Student: The target is a BspA family leucine-rich repeat surface protein from Enterococcus hirae, possibly a single domain of it. How does the starting minibinder sit on it?

Target: MEGLSQLDTSKVTDMSYMFYGMSSVTSLDVSSFDTSKATNMGYMFRNISSVTSLDVSSFDTSNVKNMGYMFRGMGSVTSLDLSNFDTSKVTTMESMFKNTPLAKLTLGDHFKAVEDTGLSAPKALIE

Starting binder: MMKLLGSAKLEDFELKFMADKNDDGNPIYLLFLFDKDGEALGPHVKDMTEEKKEKIKEALKDPEMGKKMIETFLKNMEDIVKLVQ

Predicted complex (target, then binder):
Amino acid sequence: MEGLSQLDTSKVTDMSYMFYGMSSVTSLDVSSFDTSKATNMGYMFRNISSVTSLDVSSFDTSNVKNMGYMFRGMGSVTSLDLSNFDTSKVTTMESMFKNTPLAKLTLGDHFKAVEDTGLSAPKALIE
Amino acid sequence: MMKLLGSAKLEDFELKFMADKNDDGNPIYLLFLFDKDGEALGPHVKDMTEEKKEKIKEALKDPEMGKKMIETFLKNMEDIVKLVQ
Repeated sequence: MEGLSQLDTSKVTDMSYMFYGMSSVTSLDVSSFDTSKATNMGYMFRNISSVTSLDVSSFDTSNVKNMGYMFRGMGSVTSLDLSNFDTSKVTTMESMFKNTPLAKLTLGDHFKAVEDTGLSAPKALIE
Repeated sequence: MMKLLGSAKLEDFELKFMADKNDDGNPIYLLFLFDKDGEALGPHVKDMTEEKKEKIKEALKDPEMGKKMIETFLKNMEDIVKLVQ
């Protein structure tokens, strides 16, 4: 998916629903995104069910307040690395991982769950 | 199911304006950008009142406004709802 690198996200504060429901998309490269001003990422990747891997290592989440439903329904993703996520300002994570078949979820030192994320804990390796 | 409210084209790109309901049952309005192969390229913009939703629908009937919306979307993903203020 080549057109994403043409997008300038440096002034975007609301990234909610950005890829919501794009169930036919098989690959998504967001490495060019500047998320440093983003305060809302709710539903951002909800139901992108054909993507098998998602690399969000370039994301700066230090200003994000809403992560509700962010990865819900990513039905083909089995591993997700969120070691760079800072949830210090997050007020909602409702169902953030619901209906994702995660076998591995990597979290960093600045990740604190504020509510039920929908994670099936016995199936995921949390680091 | 998502409902198509309007669309626009510029060269290889197609912008689709869609309606849906979120998990709380509230209406949401979304702009999708697609390439020539029907692959989604980009992010949606939401934060839209019913008044702005109607203005977007009407604006998409104008091919020149549709092209401007696609160009704005590609450049910086600014809230293109503002183009119809």

Tutor: All structures and binding effects here are computed, with no experimental measurements behind them. The binder lays its strands against target loops, with Ile28 and Leu30 on the target's Tyr17 and Tyr20, and Phe32 and Ala40 on its Met22. Binder Met77 touches target Leu7, Val12 and Met18. Binder Asp23 forms salt bridges with target Arg46 and Arg72, as binder Lys46 does with target Asp14. Each round mutates the parent sequence, the best design so far.

Student: Are the binder mutations N22D and L41A predicted to strengthen or weaken binding?

Tutor: To strengthen it greatly, and both enter the parent sequence. On strand 4, Leu41 touched target Gly3, whereas Ala41 rests against Met18 and Phe19. Binder Phe32 also reaches target Phe19, so the smaller side chain may let the sheet settle closer. Asp22 keeps Asn22's contact with target Tyr43 but loses its hydrogen bond to Tyr17. Neither mutation can be credited alone.

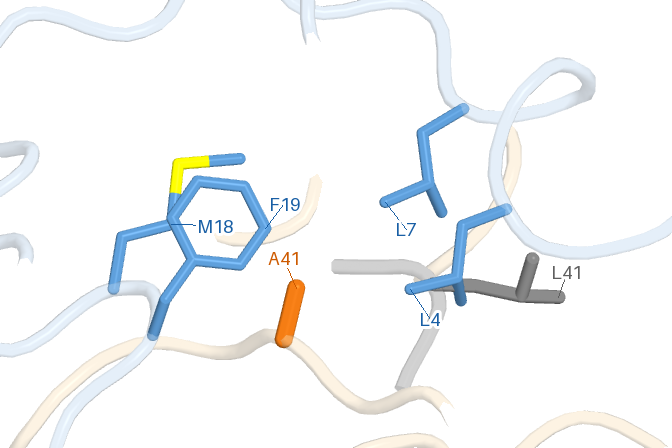
L41A near target Leu4, Leu7, Met18 and Phe19, with the old binder laid onto the new pose, the old side chain gray, the new one orange and target residues blue. Each close-up shows one of several predicted models, with close polar atoms joined by dashes; the description keeps to bonds found in a majority of the models.

Student: How do G42I and E78V alter recognition of the target?

Tutor: Predicted recognition is about unchanged, so the parent stays. Binder Gly42 loses its backbone hydrogen bond to target Met18, and Val78 trades Glu78's hydrogen bonds with target Thr13 and Asp14 for packing on Gln6. The pose shifts, and bonds regained to target Tyr17 and Tyr43 may compensate.

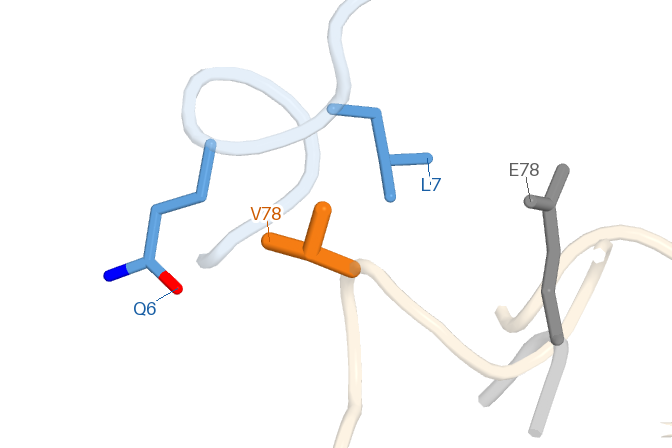
E78V with target Gln6 and Leu7, the old binder laid onto the new pose.

Student: Are F13D and G42S bad news for binding?

Tutor: Yes, very bad news in the prediction. Binder Phe13 lay against target Gly3 and Gln6, while Asp13 hydrogen-bonds to the backbone of Met1 instead. Ser42 keeps the bond to target Met18, but binder Phe32 loses target Phe19 and Tyr20. Reduced aromatic packing is a plausible cause.

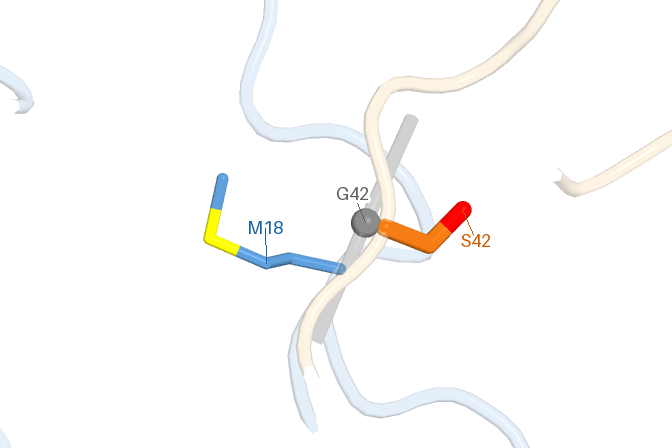
G42S beside target Met18.

Student: Are K36Q and G42N expected to increase affinity?

Tutor: No, a large decrease is expected, and the model cannot place the binder reliably. Binder Lys36 only grazed target Glu2, while Gly42 bonded to Met18. Asparagine might disturb that loop, but isoleucine was tolerated there in another pairing, so size alone is no explanation.

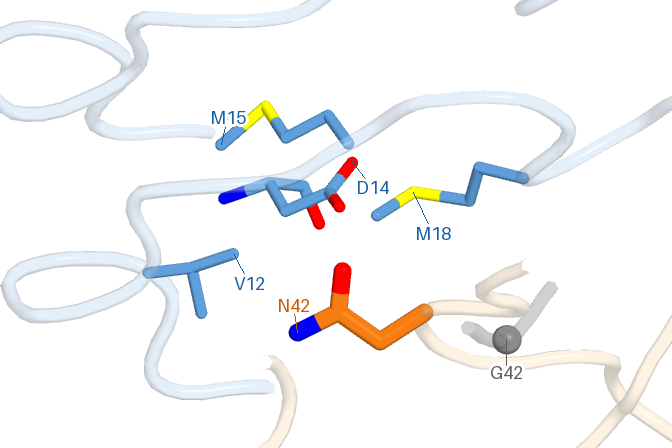
G42N with target Val12, Asp14, Met15 and Met18.

Student: How do F32H and G42S change binding?

Tutor: They erode predicted binding severely. Binder Phe32, on strand 3, covered target Met18, Phe19, Tyr20 and Met22, whereas His32 merely brushes Tyr20. A smaller, more polar ring probably suits this hydrophobic patch poorly. Ser42 again keeps its backbone bond, though it appears in two losing variants and may contribute.

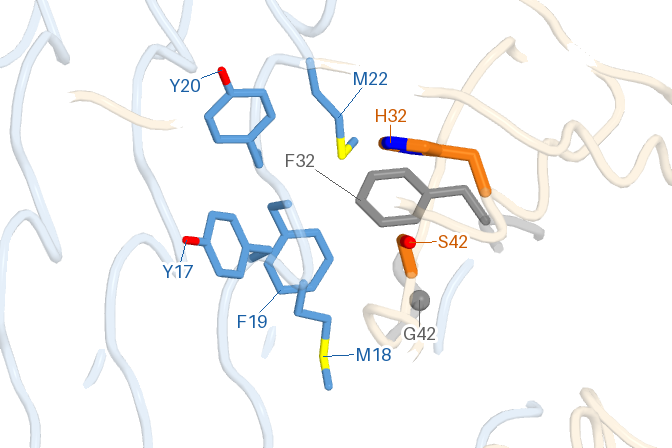
F32H and G42S with target Tyr17, Met18, Phe19, Tyr20 and Met22.

Student: Is the variant with F32N and D35R a stronger binder?

Tutor: No, it is predicted to be far weaker, and it adopts a different pose. Binder Asn32 retains only a faint touch on target Met22, and Arg35 gives up Asp35's packing on target Gly3 and Leu4. Both changes plausibly loosen the grip of strand 3.

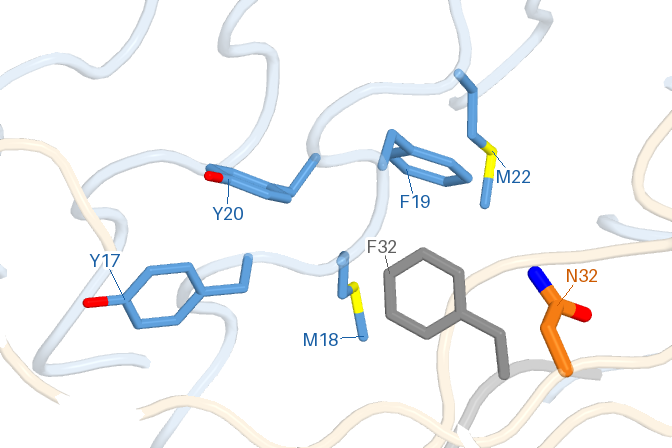
F32N with target Tyr17, Met18, Phe19, Tyr20 and Met22.

Student: Do A40L and A41S strengthen or weaken predicted binding?

Tutor: They weaken it greatly. Binder Leu40 touches target Met22 as alanine did, while Ser41 keeps target Phe19 but loses Met18. Binder Phe32 also loses Phe19 and Tyr20. Extra bulk at 40, or a hydroxyl facing nonpolar residues at 41, may unseat the sheet.

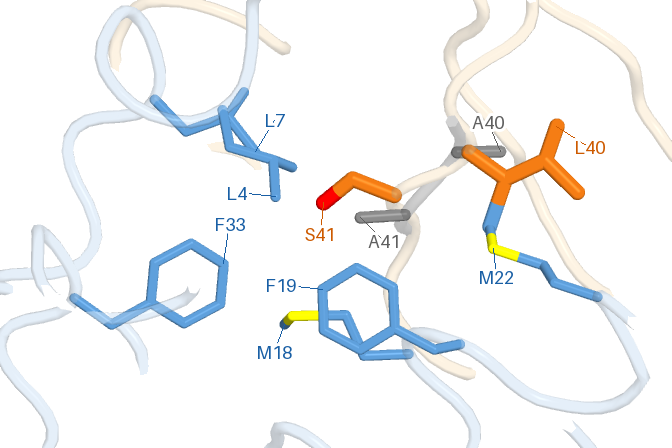
A41S and A40L with target Leu4, Leu7, Met18, Phe19, Met22 and Phe33.

Student: How do H44Y and M77I alter recognition?

Tutor: Predicted recognition worsens sharply, leaving no dependable pose. Binder His44 lay against target Tyr17, and Met77, on helix 3, against target Val12 and Met18. Branched isoleucine may fit less well than flexible methionine, or tyrosine may crowd the loop.

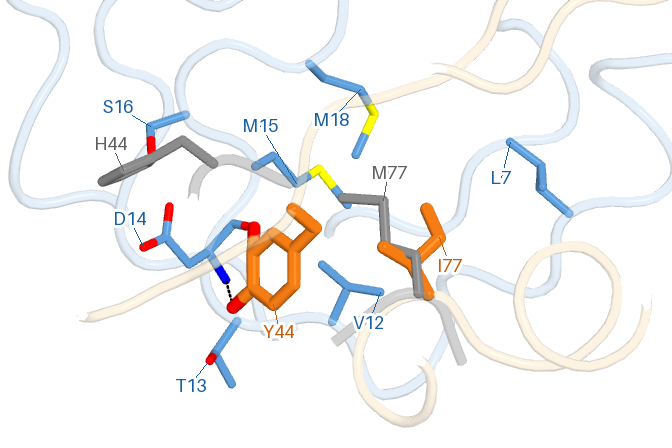
M77I and H44Y with target Leu7, Val12 through Ser16, and Met18.

Student: Are K16R and E39Q bad news for binding?

Tutor: No, they are plainly good news in the prediction, and both join the parent. Binder position 16 makes no lasting target contact before or after. Glu39 leaned on target Leu4 and Val25, while Gln39 lightly touches Leu4, Ser27, Leu28 and Asp29. Removing a negative charge near Asp29 may help, and binder Asp35 gains a hydrogen bond to the backbone of target Leu4. The two mutations' shares are unknown.

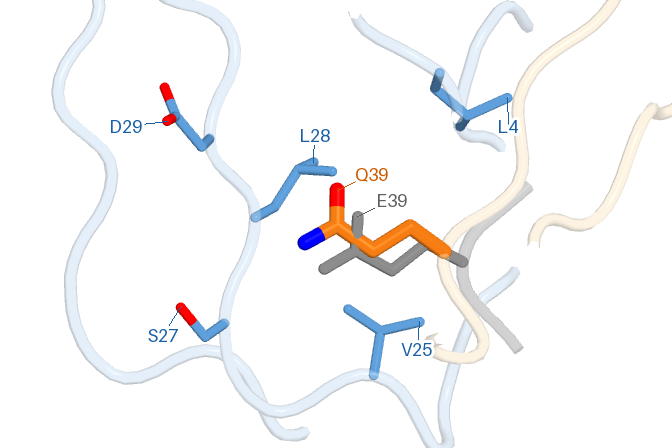
E39Q with target Leu4, Val25, Ser27, Leu28 and Asp29.

Student: Are F34L and D35N expected to increase affinity?

Tutor: No, a large drop is expected. Binder Leu34 loses Phe34's contact with target Met22. Asn35 only skims target Gly3, without the hydrogen bond to Leu4, and binder Phe32 loses target Met18 and Phe19. Even conservative substitutions seem able to disturb this strand.

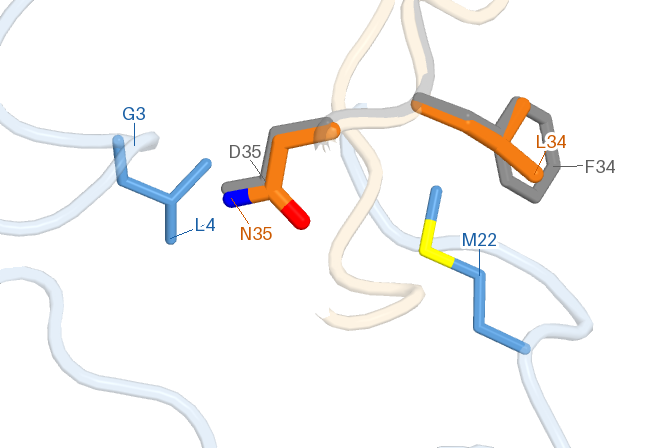
D35N and F34L with target Gly3, Leu4 and Met22.

Student: How do A40G and A41E change binding?

Tutor: They erode modelled binding heavily, and the pose becomes uncertain. Glycine removes the binder methyl group that met target Met22, and glutamate puts a charge where Ala41 met target Met18 and Phe19. Burying that charge would probably be costly.

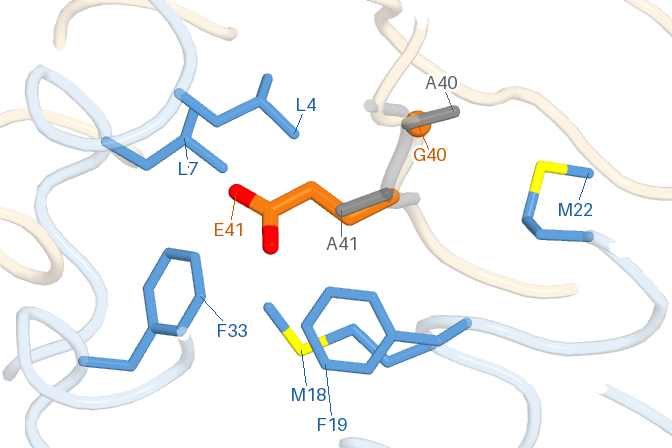
A41E and A40G laid onto the parent's pose, with target Leu4, Leu7, Met18, Phe19, Met22 and Phe33.

Student: Is the variant with L74Q and N76R a stronger binder?

Tutor: No, a far weaker one by prediction. Binder Leu74 made a backbone hydrogen bond with target Asp8, whereas Gln74 touches Met1 instead. Asn76 had only glancing contacts, and Arg76 brings a positive charge near target Lys11, which likely repels it.

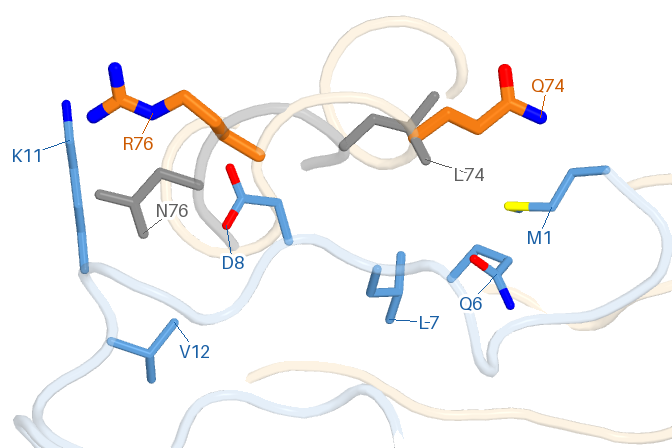
L74Q and N76R with target Met1, Gln6, Leu7, Asp8, Lys11 and Val12.

Student: Are L33R and E78K predicted to strengthen or weaken binding?

Tutor: To weaken it greatly, with no trustworthy pose. Binder Leu33 rested on target Leu4, an unpromising partner for arginine. Glu78 hydrogen-bonded to target Thr13 and Asp14, and lysine cannot accept such bonds. Yet valine was tolerated there in another pairing, so their loss alone may not explain this.

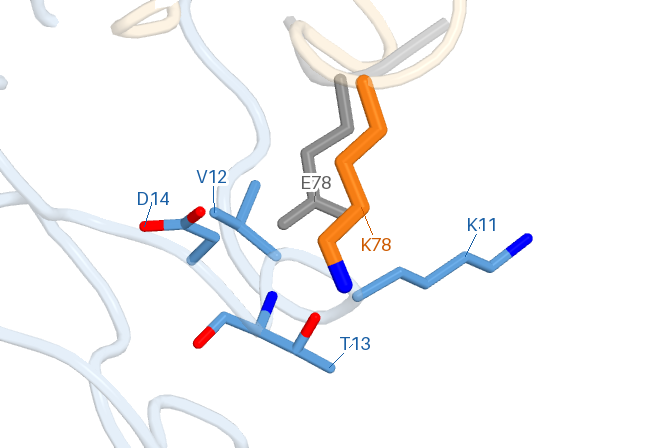
E78K laid onto the parent's pose, with target Lys11, Val12, Thr13 and Asp14.

Student: How do F32Y and D35T alter recognition?

Tutor: Predicted recognition worsens plainly, though less than with the earlier replacements of Phe32. Binder Tyr32 still contacts target Met18 and Met22 and hydrogen-bonds to the backbone of Tyr17, Met18 and Tyr20, but stops packing on Phe19 and Tyr20. Thr35 keeps target Gly3 and loses Leu4. The new bonds apparently fail to repay these losses.

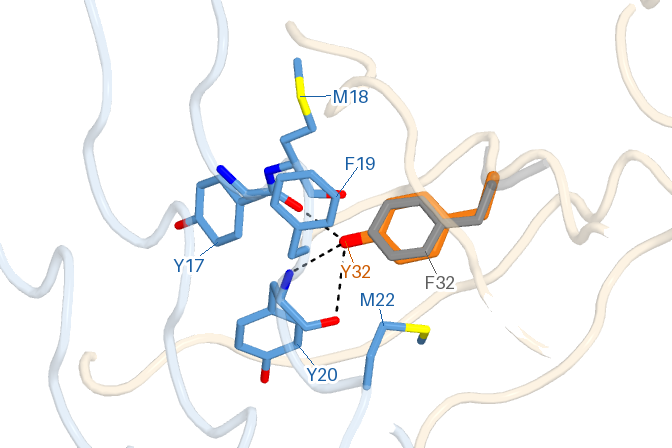
F32Y with target Tyr17, Met18, Phe19, Tyr20 and Met22.

Student: Are F32V and A41Y bad news for binding?

Tutor: Yes, the predicted loss is large, and no pose is convincing. Binder Phe32 and Ala41 both touched target Met18 and Phe19. Valine probably covers too little of that patch, while tyrosine may be too big for alanine's space.

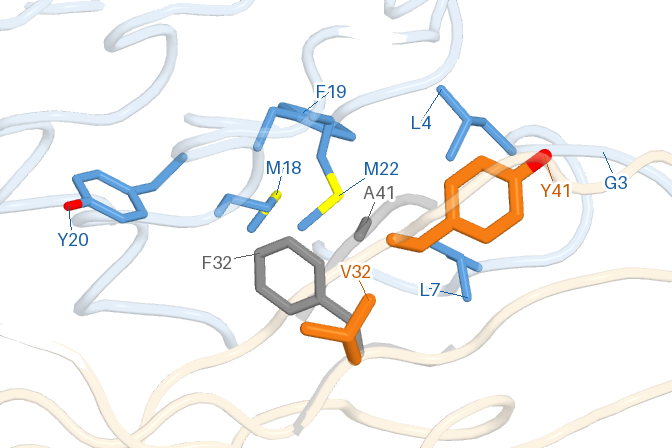
A41Y and F32V with target Gly3, Leu4, Leu7, Met18, Phe19, Tyr20 and Met22.

Student: Are L33M and N76I expected to increase affinity?

Tutor: No, a steep decrease is expected, without a reliable pose. Binder Leu33 touched target Leu4, and Asn76 only brushed target Asp8, Lys11 and Val12. These modest contacts do not explain so large an effect.

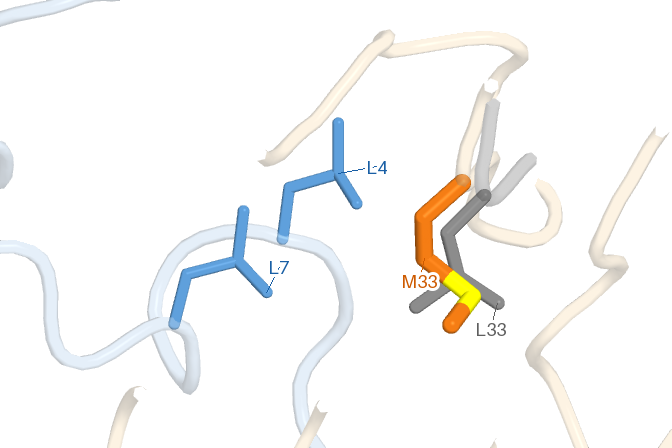
L33M laid onto the parent's pose, with target Leu4 and Leu7.

Student: How do D23N and Q39E change binding?

Tutor: They erode predicted binding greatly. Binder Asn23 hydrogen-bonds to target Arg46 and touches Tyr69, but lacks Asp23's salt bridges to Arg46 and Arg72. Glu39 remains in light contact around target Leu4 and restores the negative charge removed earlier. Either charge change could matter.

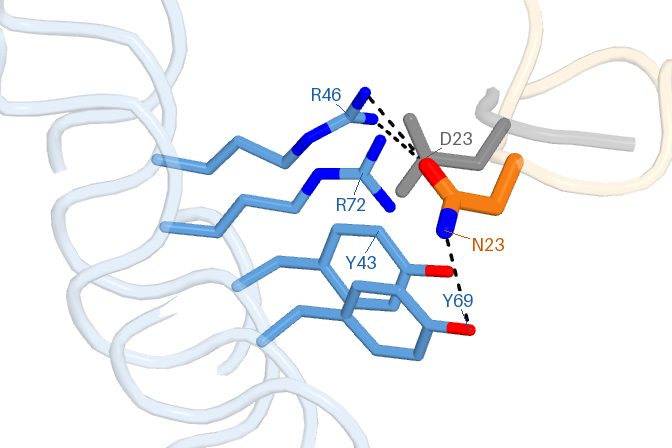
D23N with target Tyr43, Arg46, Tyr69 and Arg72.

Student: Which design is best overall?

Tutor: The parent from round 9, carrying K16R, N22D, E39Q and L41A. It is predicted to bind far better than the start, with a confidently modelled interface.

Final binder: MMKLLGSAKLEDFELRFMADKDDDGNPIYLLFLFDKDGQAAGPHVKDMTEEKKEKIKEALKDPEMGKKMIETFLKNMEDIVKLVQ

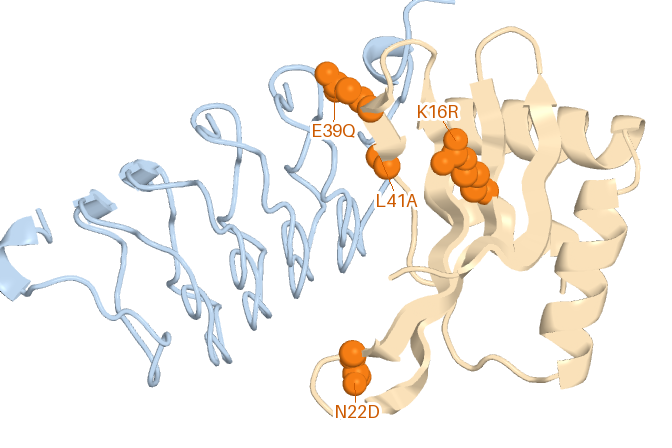
The whole final complex, with the target pale blue, the binder pale orange and side chains that differ from the start as orange spheres.

Student: So what does this target want from a binder?

Tutor: The predictions favor nonpolar cover for the target's stretch from Tyr17 to Met22. On the binder, that means phenylalanine at 32 and 34, aliphatic side chains at 28 and 30, and small alanines at 40 and 41, with Gly42 bonding backbone to backbone. Around this core, binder Phe13, Leu33 and Asp35 hold the target's N-terminal end, and Met77 and Glu78 meet its loop around Val12. The favored design also has an acid at 23 facing target Arg46 and Arg72, a lysine at 46 facing target Asp14, and neutral glutamine at 39.

The predictions argue against smaller or more polar residues at binder position 32, bulky or polar ones at 41, and positive charge beside target Lys11. Because the mutations came in pairs, each single-position preference remains an inference.